# Nanobody design against human PHLDB1

Target, pleckstrin homology-like domain family B member 1 (PHLDB1): SKVCRGYLVKMGGKIKSWKKRWFVFDRLKRTLSYYVDKHETKLKGVIYFQAIEEVYYDHLRSAAKKRFFRFTMVTESPNPALTFCVKTHDRLYYMVAPSAEAMRIWMDVIVTGAE

Starting nanobody, numbered sequentially like the target: EVQLVESGGGLVQPGGSLRLSCAASGFTFDDYWMSWVRQAPGKGLEWIGRIYSGGSTSYNPSLKSLVTISRDNSKNTLYLQMNSLRAEDTATYYCARELYFKRTDSSGKTTYYMDVWGQGTTVTVSS

Computed backbone of the complex, before any changes:
Amino acid sequence: SKVCRGYLVKMGGKIKSWKKRWFVFDRLKRTLSYYVDKHETKLKGVIYFQAIEEVYYDHLRSAAKKRFFRFTMVTESPNPALTFCVKTHDRLYYMVAPSAEAMRIWMDVIVTGAE
Amino acid sequence: EVQLVESGGGLVQPGGSLRLSCAASGFTFDDYWMSWVRQAPGKGLEWIGRIYSGGSTSYNPSLKSLVTISRDNSKNTLYLQMNSLRAEDTATYYCARELYFKRTDSSGKTTYYMDVWGQGTTVTVSS
């Protein structure tokens, strides 16, 4: 429960395409980091717990869907039902879990870390 | 038709215990965080706590020693166990559905997003 590791698919920052990343949630470091793969040798980004402003399931936000549709109509999630969002100070992350259970676990750990 | 139905309220003596239930239907219960909220006569809403999908909990610090929230995902049921009840715990108790986290802002303002509520069950603590 102090560390959660696993693959999630996320929308890229500069190049807007869906990329598979190895995510590491670390409660002691207070970070959500992601790497190229499970070997954790090439860090691609770090999300600090204190930077997390909002966490929500993408497919259940009707008002947000309207704004998203009008503003960023470029790429849909490969699996909208398994997509959740993490908003930080300067970026909105879209993440796709491999299963409903995985999505629940990641949502729970991220929110309890950010509280 | 999404529904939450609370039960288990009633009259209880000071120092007593009570367990409330909330039956959920019409949605995938497992996907949602669930909350208990209460409203004492003539007062505003007071958040009691939240239980996440996997069973972790977060409580109102002023109530943490008095309450335990649990859930049974196989029965689509949310529970609130209350102990050492006092007259000031007299209130209508609501279960509510959440799925949206927003950080408490720098002014200390906490915002809760609950889209479905039950009708409430009344608890009266009286000698």

All structures and binding effects here are model predictions, and experiments might show otherwise.

1. In simulations of the complex, the W33Y/R103K candidate is predicted, with some doubt, to bind less favorably than the starting design, which remains the incumbent. Binder W33, in CDR1, lies against target helix residues M107 and V111 and hydrogen-bonds to D108. Binder R103, in CDR3, hydrogen-bonds to the target backbone at F49, I52 and A114, a network lysine may struggle to reproduce. The candidate has no reliable pose, and neither edit can be singled out.

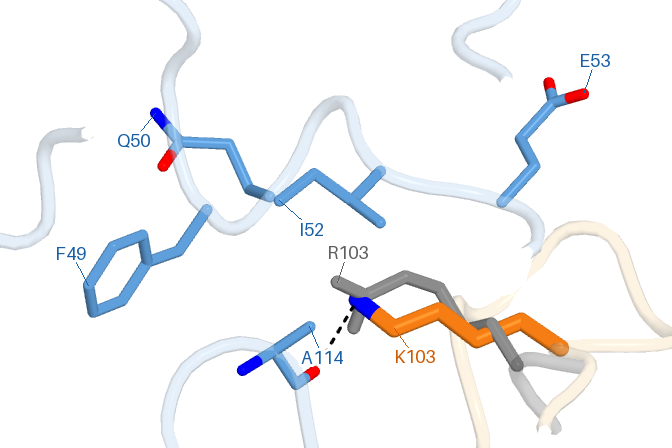
R103K beside target F49, I52 and A114, with the old side chain gray, the new one orange and target residues blue. The close-ups each come from a single predicted structure, whose polar contacts are dashed; the description keeps to bonds found in a majority of the models.

2. Bearing W33Y/G54A, the binder is predicted to bind with about unchanged strength, so the incumbent stays. Y33 keeps the hydrogen bond to target D108 and the contact with V111 but loses M107. In CDR2, A54 retains the backbone bond to target D108 and adds packing against R104 and I105. A small loss and a small gain may be cancelling.

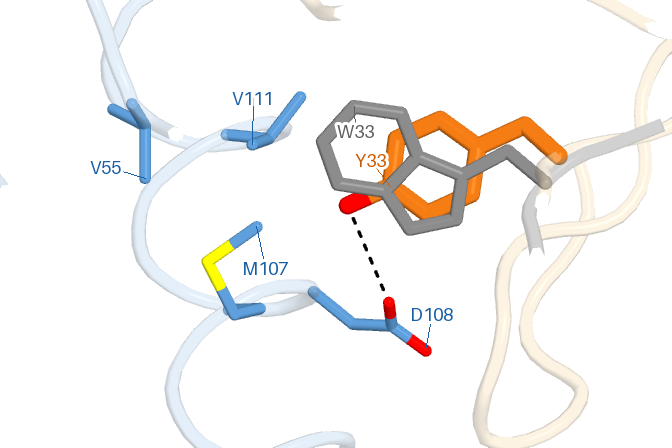
W33Y with target V55, M107, D108 and V111.

3. Given W33Y/E98G, the model expects binding that is probably diminished, and both edits are dropped. No dependable structure emerges. Binder E98 has no stable target contact to lose, but glycine could loosen CDR3, while tyrosine offers the target helix less surface than tryptophan.

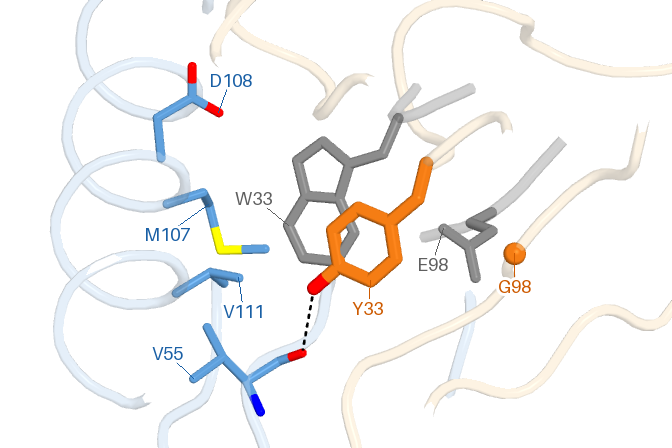
W33Y/E98G with target M107, D108 and V111.

4. With Y100T, predicted binding gets better, and this candidate becomes the incumbent. The CDR3 tyrosine rests on target strand residues E54 and Y56 and hydrogen-bonds to E54. Threonine keeps the Y56 contact and bonds to target R61 instead. Binder Y32 and W33 also gain hydrogen bonds to target H59 and Y57, respectively, suggesting that the smaller residue lets CDR1 settle differently.

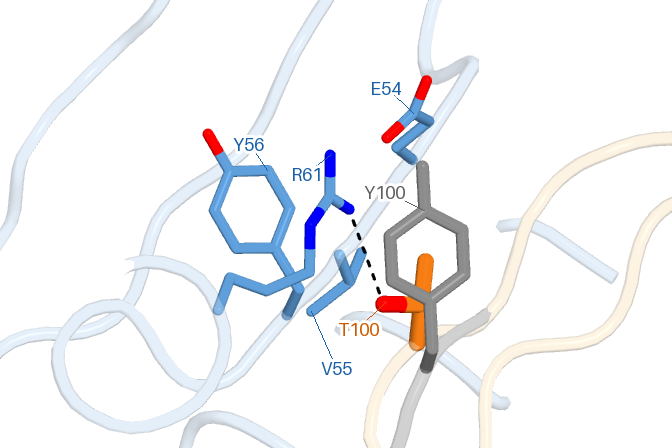
Y100T with target E54, Y56 and R61.

5. In simulations, E98D/T104N/S107T is predicted to bind slightly more favorably than the incumbent and replaces it. Binder position 98 only grazes target Y57 before and after, and the other two CDR3 positions make no lasting contact. Elsewhere, binder F101 gains packing with target E54 and binder Y113 with target R61, while binder R50 loses its salt bridge to target E115. These shifts do not clearly explain the gain.

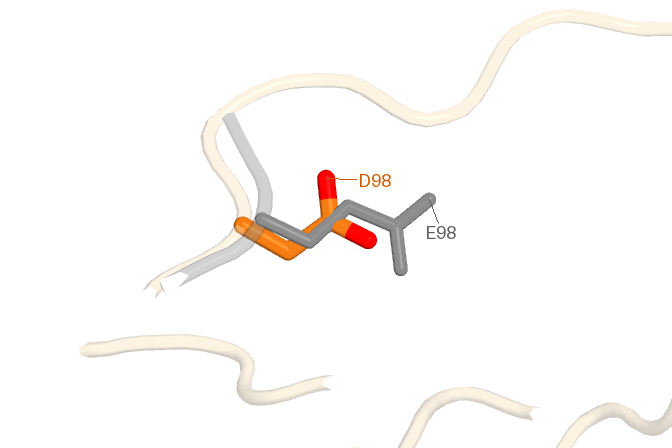
E98D, with no target residue near enough to draw.

6. Bearing Y52A/S53Y/L99V/R103F, the binder is predicted to bind far less strongly, and the incumbent stands. In the incumbent, Y52 covers target V111 and T112 and bonds to E115, S53 sits against target R104, and L99 lies on target Y57 and L60. Alanine removes an aromatic surface, tyrosine may crowd the helix, and phenylalanine cannot supply the side-chain hydrogen bonds of binder R103. Any of these could contribute, and the candidate cannot be placed reliably.

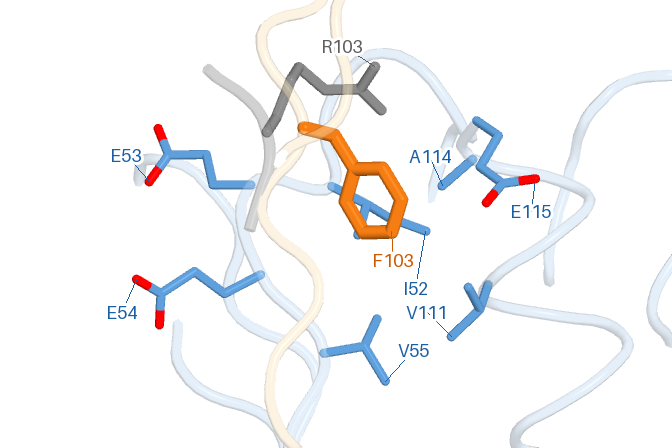
R103F with target I52, E53 and A114.

7. Given S58H/F101Y/R103V, the model expects greatly diminished binding, so none is kept. With no trustworthy pose, only the old contacts offer clues. Binder S58 hydrogen-bonds to target E115, and binder F101 sits against target V55 and V111, where an added hydroxyl may be hard to accommodate. Valine at binder position 103 also removes the guanidinium group suited to bonding with target backbone carbonyls.

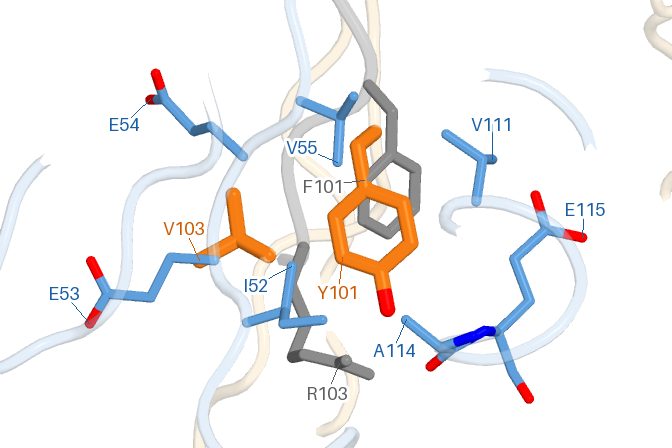
F101Y/R103V with target I52, V55, V111 and A114.

8. With D31Y/L99I/T100K/K102V/D105P, modelled binding gets slightly better, and all five edits carry forward. Y31 trades a salt bridge with target R104 for packing against L82 and A100. Both Y31 and I99 preserve backbone bonds to target Y57, though I99 loses leucine's packing. The salt bridge to target E54 passes from binder position 102 to K100, while V102 still touches E54 and P105 makes no steady contact. The individual contributions cannot be separated.

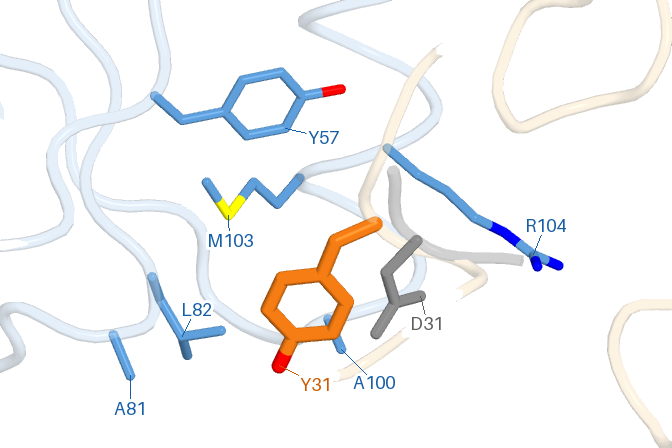
D31Y with target Y57, L82, A100 and R104.

9. In simulations, D30W/F101S is predicted to bind less favorably than the incumbent and is set aside. W30 spreads over target A100, E101 and R104, where aspartate only brushes R104. S101 keeps the backbone pairing with target V55 but gives up the ring's packing against E54, V55, V111, A114 and E115. Vacating that largely nonpolar site plausibly outweighs the added CDR1 contact.

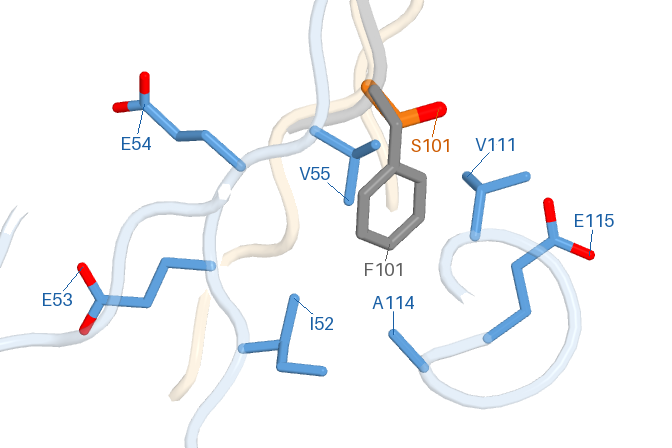
F101S with target V55, V111 and A114.

10. Bearing Y31L/V102I, the binder is predicted to bind far more strongly and becomes the incumbent. L31 holds the backbone bond to target Y57 and packs against M103 instead of L82 and A100. I102 leaves target E54 and only skims E53, while binder D30 gains packing with target R104. A better hydrophobic fit between leucine and methionine is a reasonable explanation, although neither edit is tested alone.

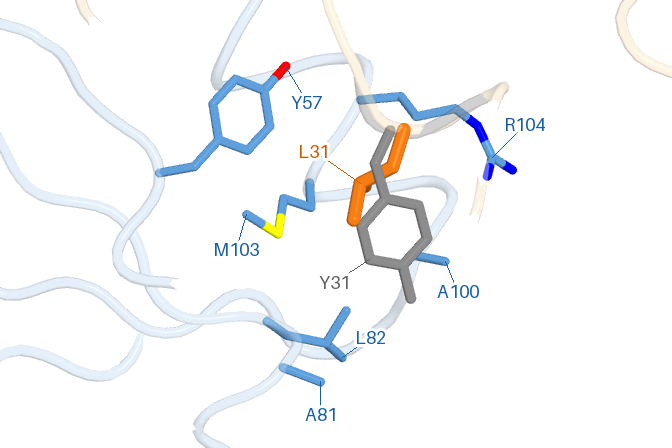
Y31L with target Y57, L82, A100 and M103.

11. Given F101N, the model expects sharply diminished binding, and phenylalanine stays. Asparagine maintains the backbone pairing with target V55 and still touches V111, but the packing against E54, V55, A114 and E115 disappears. This single edit shows that the side chain matters to the prediction, most likely because a small polar amide fills a nonpolar site poorly.

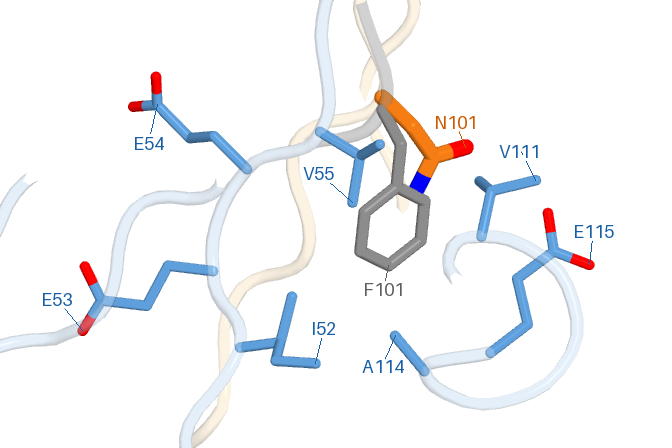
F101N with target V55, V111, A114 and E115.

12. With S58N, computed binding stays about where it was, and the incumbent is retained. Serine at this CDR2 position has no persistent target contact in the incumbent, and asparagine scarcely reaches target E115. The position appears peripheral enough to accept either small polar residue.

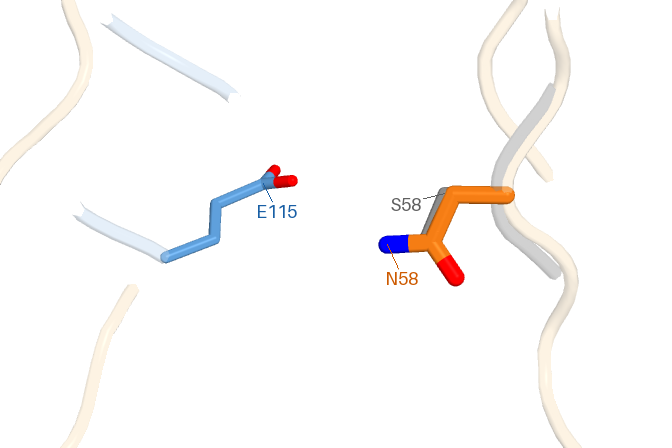
S58N with target E115.

13. In simulations, the K100M candidate is predicted to bind less favorably than the incumbent, so lysine remains. K100 lies along target Y56 and forms a salt bridge with E54. Methionine touches more of the target, reaching E54, Y56, R61 and K65, but carries no charge. Broader packing on this mostly charged surface apparently fails to repay the lost ion pair.

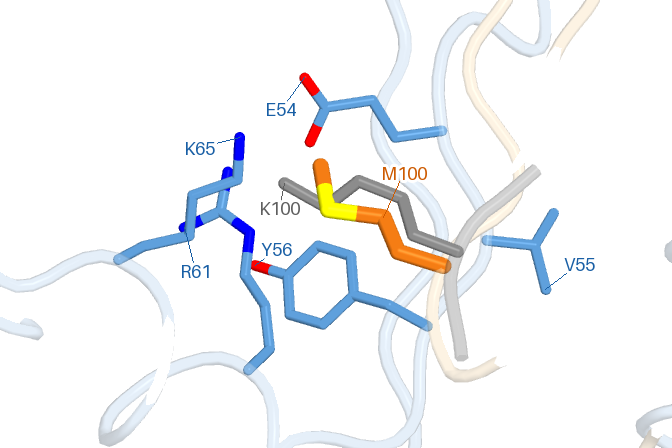
K100M with target E54, Y56, R61 and K65.

14. Bearing G54R, the binder is predicted to bind slightly more strongly, and the edit is adopted. Arginine keeps the backbone bond to target D108 and adds packing against helix residues R104 and I105. It forms no salt bridge here, so its long aliphatic stem may supply the benefit. Alanine reaches the same residues in candidate 2 without a net gain, though there it is paired with W33Y.

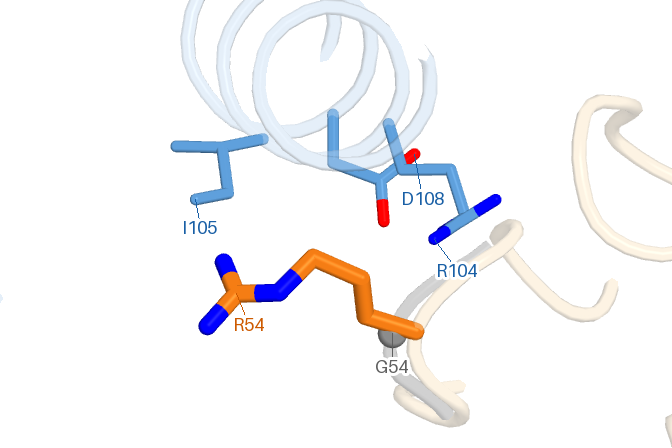
G54R with target R104, I105 and D108.

15. Given D115T, the model expects diminished binding, and the incumbent holds. Binder D115, in CDR3, only grazes target H59, and threonine makes no stable contact. Hydrogen bonds from binder W33 to target Y57 and from binder S53 to target D108 are lost, although binder R54 gains a salt bridge with target E101. The effect seems indirect, perhaps through loop shape.

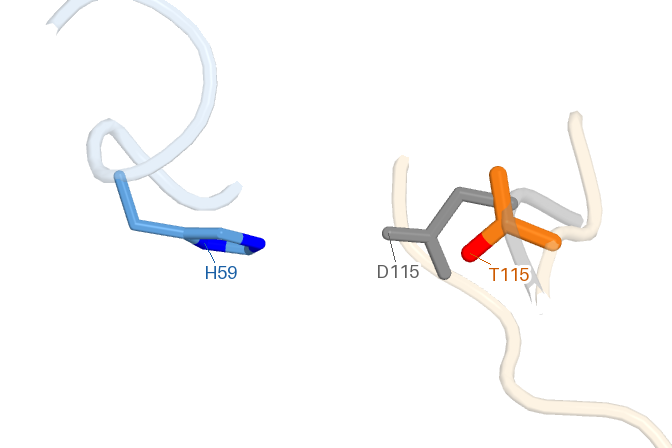
D115T with target H59.

The best design overall is candidate 14: EVQLVESGGGLVQPGGSLRLSCAASGFTFDLYWMSWVRQAPGKGLEWIGRIYSRGSTSYNPSLKSLVTISRDNSKNTLYLQMNSLRAEDTATYYCARDIKFIRNPSTGKTTYYMDVWGQGTTVTVSS

It carries D31L/G54R/E98D/L99I/Y100K/K102I/T104N/D105P/S107T and is predicted to bind far better than the starting nanobody, with a confidently modelled interface.

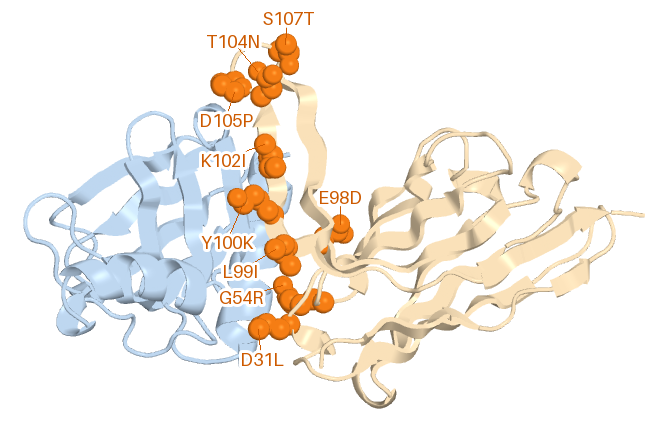
The final complex, with the target pale blue, the binder pale orange and side chains that differ from the start as orange spheres.

The predictions favor a binder that pairs with the target's E53–Y57 strand while covering the adjacent helix. In CDR3, binder I99, F101 and R103 make backbone bonds to target Y57, V55 and E53, respectively. Single edits support a large nonpolar ring at binder 101, against target V55, V111 and A114, and lysine over methionine at binder 100, facing target E54. Arginine appears preferred at binder 103, where it bonds to the target backbone, although every replacement comes with other edits.

Along the helix, the favored design sets binder L31 against target M103, binder W33 against target M107 and V111, and binder Y52 against target V111 and T112. Binder W33, S53 and the R54 backbone hydrogen-bond to target D108, while binder D30 and R50 form salt bridges with target R104 and E115. The predictions argue against small polar residues at binder 101, against trading the K100 salt bridge for packing, and against assuming that a residue with little target contact, such as binder D115, is free to change.